# Mutating an antibody against a DUF5063 protein

The target is a DUF5063 domain-containing protein from Bacillaceae: MEYCRHKIAESKYFFEKLESLEKEGQLLEFTYNLSAFLSATRSISSYVQDKAKKKKEVQTVIDVIEKDKIIRFLVKQRNYTVHRKQLKLSASANADLYSSITVNPKESIEVETYNINDEGDEIVQLTQVEPEYYNVSYIQKDSSPTISYQFIFDEWKGSEDILYLCGYYLNWLEQFVSEMRNKGYIN

The starting antibody Fv, its heavy (HC) and light (LC) chains each numbered sequentially, is: VH: EVQLVESGGGLVQPDGSLRLSCAVSGYGTLSGYYWNWIRQAPGKGLEWVASVFSSTYKNYNPSVKGRITISRDDSKNTFYLQMNSLRAEDTAVYYCARVLYTIHGPYLDVWGQGTLVTVSS VL: DIQLTQSPSSLSASVGDRVTITCRASQSIDPEHGQTLNWYQQKPGKAPKLLIYAADNLQSGVPSRFSGSGSGTDFTLTISSLQPEDFATYYCQQESPRTATFGQGTKVEIK

In silico complex, binder last:
Amino acid sequence: MEYCRHKIAESKYFFEKLESLEKEGQLLEFTYNLSAFLSATRSISSYVQDKAKKKKEVQTVIDVIEKDKIIRFLVKQRNYTVHRKQLKLSASANADLYSSITVNPKESIEVETYNINDEGDEIVQLTQVEPEYYNVSYIQKDSSPTISYQFIFDEWKGSEDILYLCGYYLNWLEQFVSEMRNKGYIN
Amino acid sequence: EVQLVESGGGLVQPDGSLRLSCAVSGYGTLSGYYWNWIRQAPGKGLEWVASVFSSTYKNYNPSVKGRITISRDDSKNTFYLQMNSLRAEDTAVYYCARVLYTIHGPYLDVWGQGTLVTVSS
Amino acid sequence: DIQLTQSPSSLSASVGDRVTITCRASQSIDPEHGQTLNWYQQKPGKAPKLLIYAADNLQSGVPSRFSGSGSGTDFTLTISSLQPEDFATYYCQQESPRTATFGQGTKVEIK
């Protein structure tokens, strides 16, 4: 099996593990498999660089990698694992314990609103608020909580999570290999 | 070849609900790609509606937020658009489309043929 | 949120004419953050078809009379010599990691 095709398949294998581990909230195992994913994906670009025959061709490969901030960032994250640095990841979890019902609202409630005026004084307002008949949530005793997890790189400035960034990288790598083959940089 | 086929369109009453399906064939799983719904009202331009990458990474046009949800089902190689509280302005042809990421950046490389949703009073 | 404005909204032209359509983005399109500006052609009753991706890259199978240019906020689609099959509506489209937006479209009609 051709090297890049095999490594893309290996990278997809780890990506699928990342998907399942995030669903399960398994951050430690996710981190292990993330390191494996980053190594497998980096091997593809390293292979293309090694097969480049001319200095101009090598520089073209480097430039393509470095011009994309997502790719450059993920390559940098892989370098952390090689240089005995730990990946800095965070997790958030959200648990939903409700179902929506339609209720016929019959009662108003009183809300205290605290504002600060232009002079810095705290102003308290009391407002009678009618219930909205839209989505009303409550905890059903028979419902299991729906928990969702999202894992992020602490050092990534955008709103994208790890799975999105890794999926972007996989899709990008498939097209990268195809274009490098078409240009004759690899067979 | 990747092919996308929309289904589930039709006539629906105002304030009703409808679920559109986009079946993906000719290529592996949905995993690793960004899947879109785009609509076009009669005589109007194209409007992005929603996108799904994963169960936790979904994005919506603000104009439909709260009424529309996007989802995917890997076992059926299909993604969905659930539309609730339908209004006359939701009358449109609904297209599904895939984002392809390349060394030149992303674009919509494959489109379905469209399915018509009509919200009649 | 990036808004796209196309000019003109419609135009009439003859076969052989050079046609230029512009697209202005409300914010700069940054390829380094995975943002692109793309061009699509749509004929009545059909799905849109990709013409140009990432400002100036011609999609496979698209005639060489189509070209794109631009960067930042200002982008252009050019048809160097209009053909009968080119009478259609053209859309610019911005793709980013979180959102997509379309221009309002430019209808190209026979004079």

All structures and effects on binding described here are a prediction model's estimates, presumably reasonable but not measured.

Step 1. HC I103W puts a bulky double ring in CDR-H3, where the isoleucine packs against Val64, Trp172, Phe176 and Glu179 on the target's helices. Predicted affinity falls sharply. The model finds no reliable placement for the antibody, so there are no new contacts to inspect. This largely hydrophobic site probably fits a compact, branched side chain but has no room for tryptophan. The starting design stays.

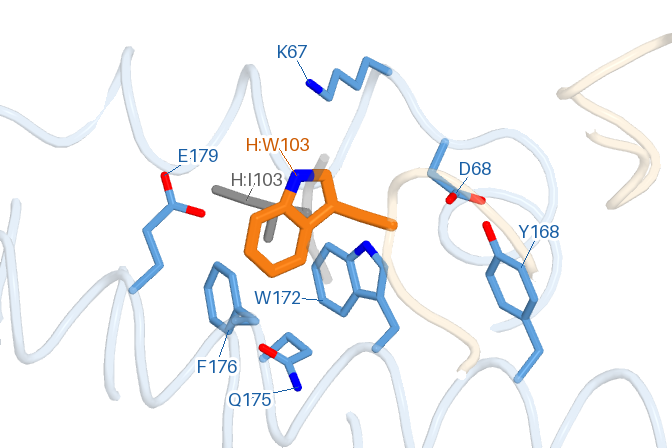
HC I103W, with the old side chain in gray, the new one in orange and target residues, including Trp172, Phe176 and Glu179, in blue. These views use one predicted model apiece and draw its polar contacts as dashes; the discussion ignores those that don't recur across predictions.

Step 2. LC H33Y replaces a CDR-L1 histidine that rests against target Lys69. The modelled interaction gets stronger, and this variant becomes the best design so far. Tyrosine packs against the same lysine, so the contacts alone do not explain the gain. Its larger ring may be a better partner for the hydrocarbon stretch of the lysine side chain.

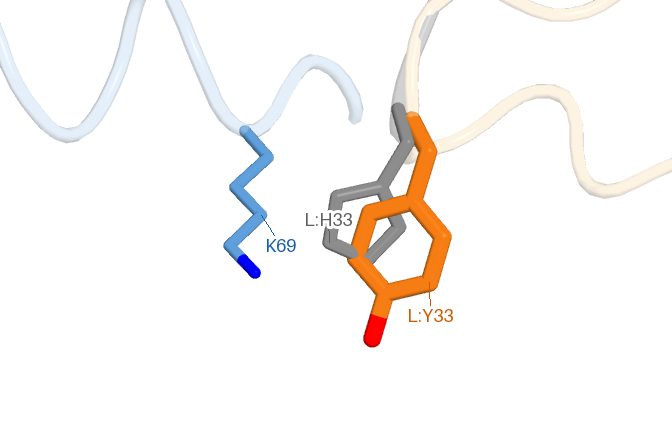
LC H33Y beside target Lys69.

Step 3. LC A100S adds a hydroxyl to a CDR-L3 residue that has no lasting contact with the target. Compared with the best design so far, the variant is much less likely to bind, by the model. The serine does not engage the target either. Elsewhere, HC Thr56 gains packing on target Tyr149, but hydrogen bonds disappear between HC Tyr33 and target Glu174, the HC Tyr101 backbone and target Asn171, and the HC Ile103 backbone and target Lys67. The effect seems indirect, perhaps a shift in how the loops sit together. Alanine is retained.

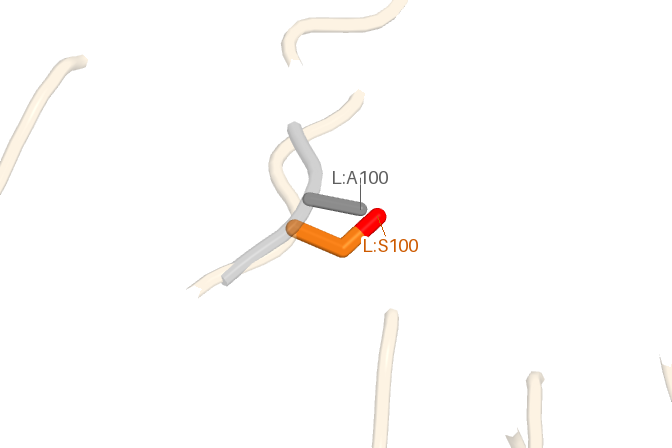
LC A100S, with no target residue near enough to be shown.

Step 4. LC N57R introduces a long, positive side chain in CDR-L2, where the asparagine makes no consistent target contact. The mutation is expected to reduce affinity greatly. Arginine finds no steady partner on the target. A salt bridge appears between LC Glu32 and target Lys69, while CDR-H3 loses hydrogen bonds from HC Tyr101, Ile103 and His104 to target Asn171, Lys67 and Glu179, respectively. The added bulk or charge may unsettle that loop, although the contacts do not show how. The mutation is dropped.

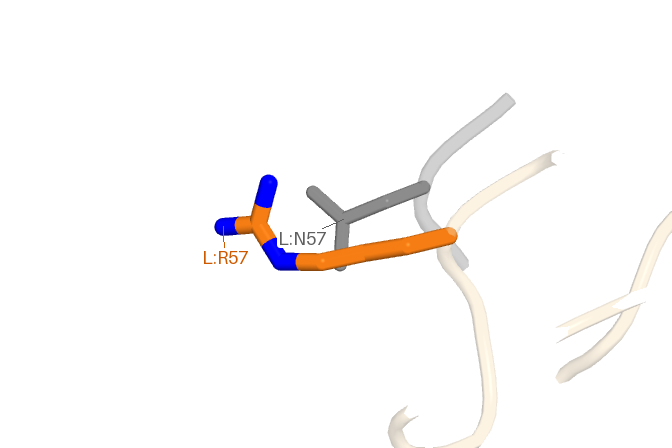
LC N57R, which has no target residue close enough to draw.

Step 5. HC Y101L exchanges an aromatic CDR-H3 residue for an aliphatic one. The tyrosine hydrogen-bonds to target Tyr164, packs against target Tyr168 and Asn171, and bonds to that asparagine through its backbone. The modelled interaction gets far weaker, and no dependable complex emerges. Leucine has neither a flat ring nor a hydroxyl, so hydrophobicity alone appears insufficient on this helix face. Tyrosine stays.

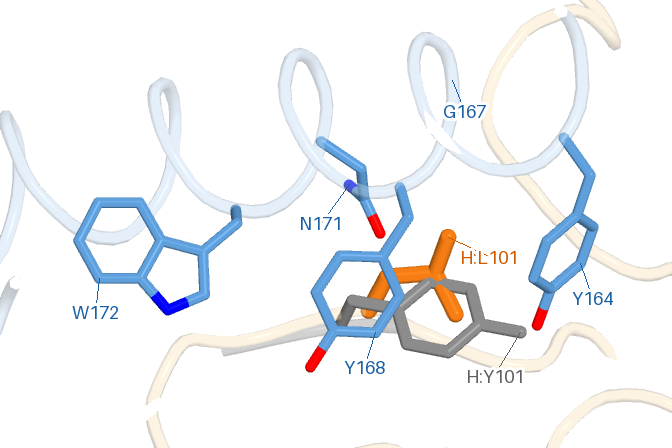
HC Y101L, with the variant laid onto the earlier design's pose near target Tyr164, Tyr168 and Asn171.

Step 6. HC F53K places a charge in CDR-H2, where the phenylalanine lies against target Phe15, Leu163, Tyr164 and Gly167. Predicted affinity drops steeply, and the model cannot settle on a binding position. Glycine's lack of a side chain probably lets a ring lie close to the helix amid these hydrophobic neighbours. Lysine would give up that packing and carry a charge into a mostly nonpolar patch. It is not kept.

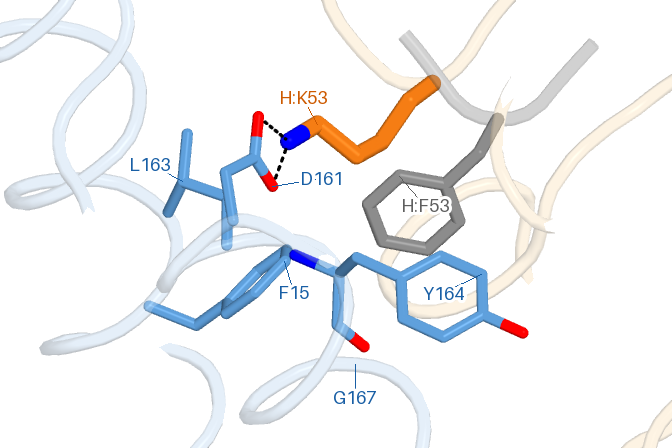
HC F53K among target Phe15, Leu163, Tyr164 and Gly167.

Step 7. HC Y33H shrinks a CDR-H1 ring that packs against target Asn171 and hydrogen-bonds to target Glu174. This variant is less likely to bind, by the model. Histidine forms a hydrogen bond to Asn171 in place of both earlier contacts. HC Thr56 gains a hydrogen bond to target Asp161, and HC His104 loses its bond to target Glu179. The smaller, more polar ring probably covers the helix surface less well, and the best design so far keeps tyrosine.

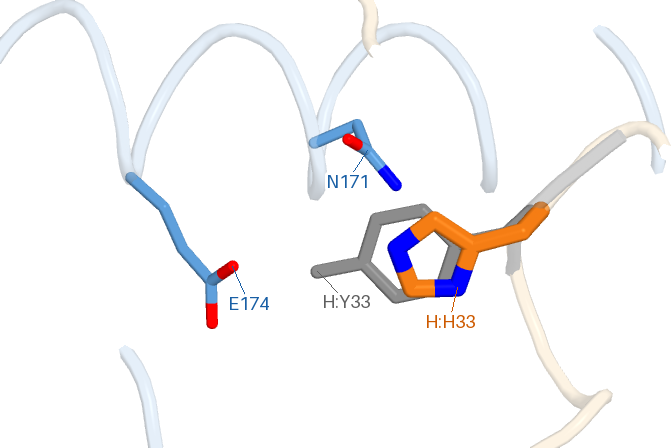
HC Y33H next to target Asn171 and Glu174.

Step 8. HC T56W enlarges a CDR-H2 residue that only grazes target Glu22, Ser148, Tyr149, Gln150 and Asp161. The modelled interaction weakens considerably. Tryptophan does pack against target Ala93, Asn94 and the strand from Ser148 to Gln150, and target Lys69 gains a salt bridge with LC Glu32 and a hydrogen bond with LC Tyr33. However, the HC Ile103 backbone loses its hydrogen bond to target Lys67, as does HC His104 to target Glu179. Accommodating the large ring may shift the antibody at the expense of CDR-H3. Threonine is retained.

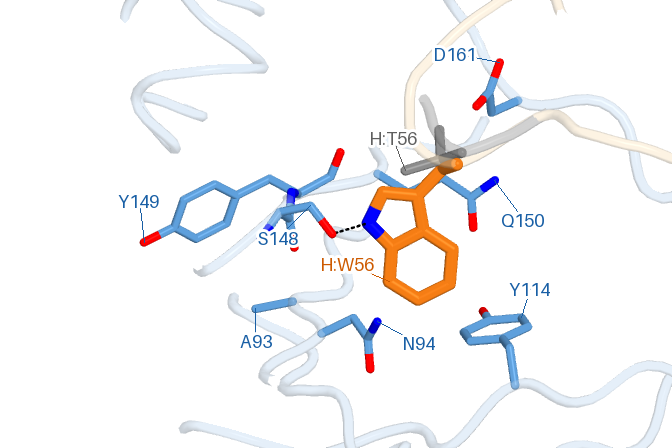
HC T56W with target Ala93, Asn94, Ser148, Tyr149 and Gln150.

Step 9. HC H104A removes a CDR-H3 imidazole that hydrogen-bonds to target Glu179. A large fall in predicted affinity follows, with no trustworthy arrangement of the complex. A methyl group cannot donate a hydrogen bond to the carboxylate, which may be part of the reason. The histidine may also help to shape the loop that presents HC Ile103, and it remains in place.

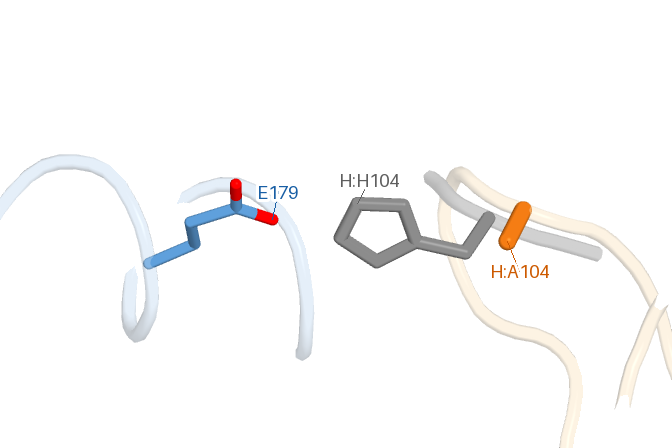
HC H104A opposite target Glu179.

Step 10. LC P97A alters a CDR-L3 proline that packs against target Glu160 and Tyr164. The mutation is expected to reduce affinity. Alanine touches the same two residues, so the cause is not evident from the contacts. Proline's ring restricts the backbone and offers more nonpolar surface, and either property could matter here. Proline stays.

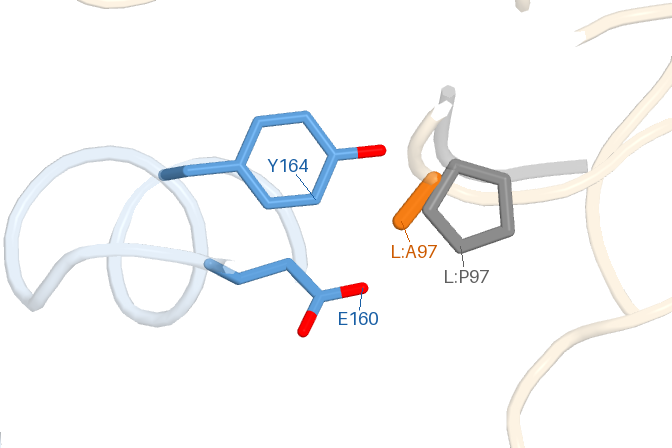
LC P97A against target Glu160 and Tyr164.

Step 11. HC Y57D substitutes a short acid for a CDR-H2 tyrosine that lies against target Glu160, Asp161 and Tyr164. By the model, binding becomes far less likely, and the antibody's position is left uncertain. Aspartate removes the aromatic surface and would bring a negative charge close to two target carboxylates. Lost packing and repulsion plausibly both contribute. The mutation is discarded.

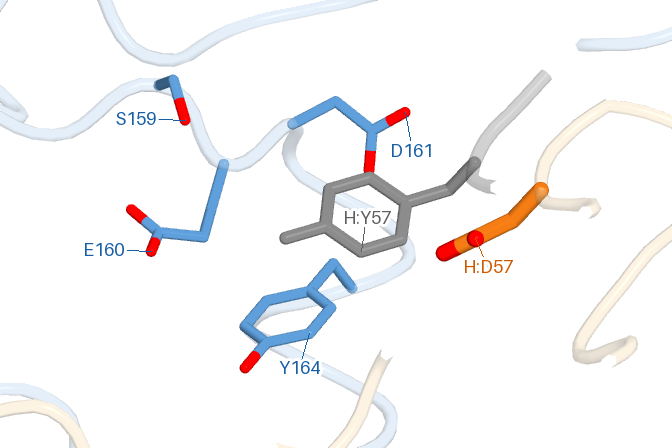
HC Y57D near target Ser159, Glu160, Asp161 and Tyr164.

Step 12. HC Y33A returns to the CDR-H1 tyrosine that contacts target Asn171 and Glu174, this time trimming it to a methyl group. Predicted affinity falls a long way below that of the best design so far. Alanine hardly reaches Asn171. LC Glu32 gains a salt bridge to target Lys69, but hydrogen bonds are lost from the HC Tyr101 backbone to target Asn171 and from HC His104 to target Glu179. The order of tyrosine, then histidine, then alanine suggests that this position benefits from a sizeable ring against the helix. Tyrosine is kept.

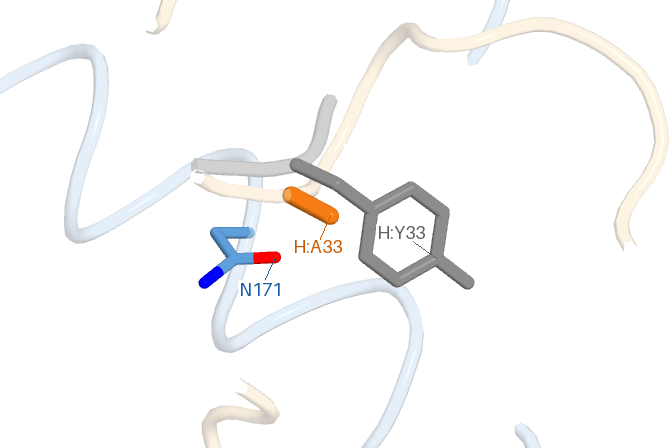
HC Y33A beside target Asn171, with the old binder laid onto the new pose.

Step 13. HC Y34L replaces the neighbouring CDR-H1 tyrosine, which packs against target Tyr164, with a smaller aliphatic residue. Predicted affinity rises markedly, and the variant, which still carries LC H33Y, becomes the best design so far. Leucine itself has no stable target contact. LC Tyr33 leaves target Lys69 and hydrogen-bonds to target Glu160, while LC Arg98 gains a hydrogen bond to the backbone of target Ser159. HC Tyr33 loses its bond to target Glu174, which therefore appears dispensable. Removing the ring may relieve crowding around Tyr164 and let the light chain settle against the target loop.

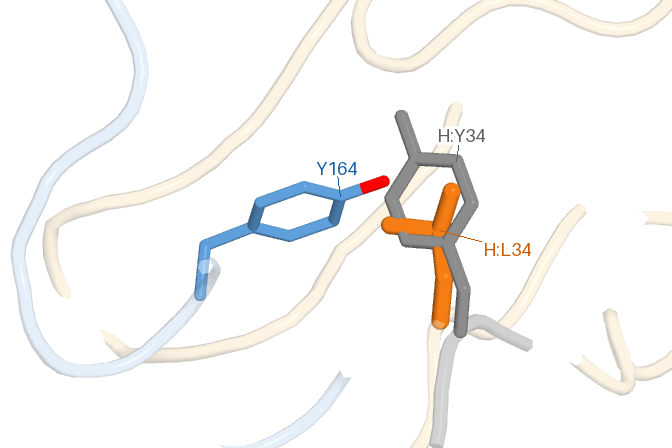
HC Y34L near target Tyr164.

Step 14. HC S54Q lengthens a CDR-H2 serine that has no persistent contact with the target. The modelled interaction becomes much weaker. Glutamine hydrogen-bonds to target Glu19 and packs against both it and target Leu163, but the salt bridge from framework residue HC Arg72 to Glu19 is lost. LC Tyr33 returns to target Lys69, and both hydrogen bonds gained in step 13 disappear. Glutamine probably competes with the arginine for Glu19 and displaces the antibody. Serine is retained.

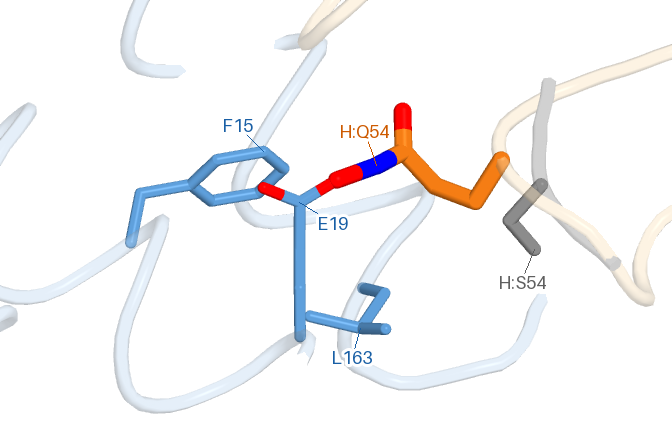
HC S54Q with target Phe15, Glu19 and Leu163, the old binder laid onto the new pose.

The best design overall carries LC H33Y + HC Y34L. Its interface is modelled with confidence, and its predicted affinity is far above that of the starting antibody.

Its sequence is: VH: EVQLVESGGGLVQPDGSLRLSCAVSGYGTLSGYLWNWIRQAPGKGLEWVASVFSSTYKNYNPSVKGRITISRDDSKNTFYLQMNSLRAEDTAVYYCARVLYTIHGPYLDVWGQGTLVTVSS VL: DIQLTQSPSSLSASVGDRVTITCRASQSIDPEYGQTLNWYQQKPGKAPKLLIYAADNLQSGVPSRFSGSGSGTDFTLTISSLQPEDFATYYCQQESPRTATFGQGTKVEIK

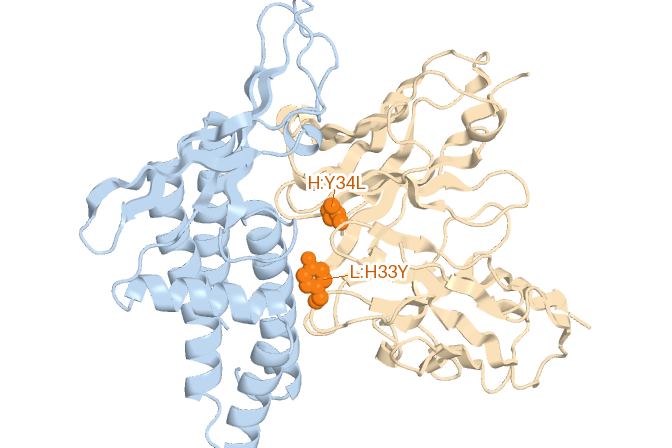
The whole final complex, with the target in pale blue, the antibody in pale orange and the side chains that differ from the start as orange spheres.

Against this target, the predictions favor aromatic rings along the helix running from Leu163 to Asn171. HC Phe53 covers the nonpolar patch around target Gly167, HC Tyr57 and Tyr101 meet target Tyr164, and HC Tyr33 rests on target Asn171. LC Pro97 adds a rigid contact with target Glu160 and Tyr164. The site formed by target Val64, Trp172 and Phe176 prefers a compact hydrophobic residue, HC Ile103. Histidine is favored next to it at HC 104, although its bond to target Glu179 is not among the final model's steady contacts.

Around this core, the model favors polar partners for the target's exposed groups: HC Ser31 and Arg72 for Glu19, LC Arg98 for Ser159, and LC Asp30 for Lys69. Tyrosine suits LC 33, where it finally packs on target Trp156 and bonds to Glu160. Leucine is preferred to tyrosine at HC 34, and small residues to larger ones at HC 54 and 56.

The predictions argue against tryptophan at HC 56 or 103, a charge in the patch by target Phe15, and an acid facing target Glu160 and Asp161. They also favor leaving LC Asn57 and Ala100 as they are, although neither steadily touches the target, and avoiding new contacts that come at the cost of established ones.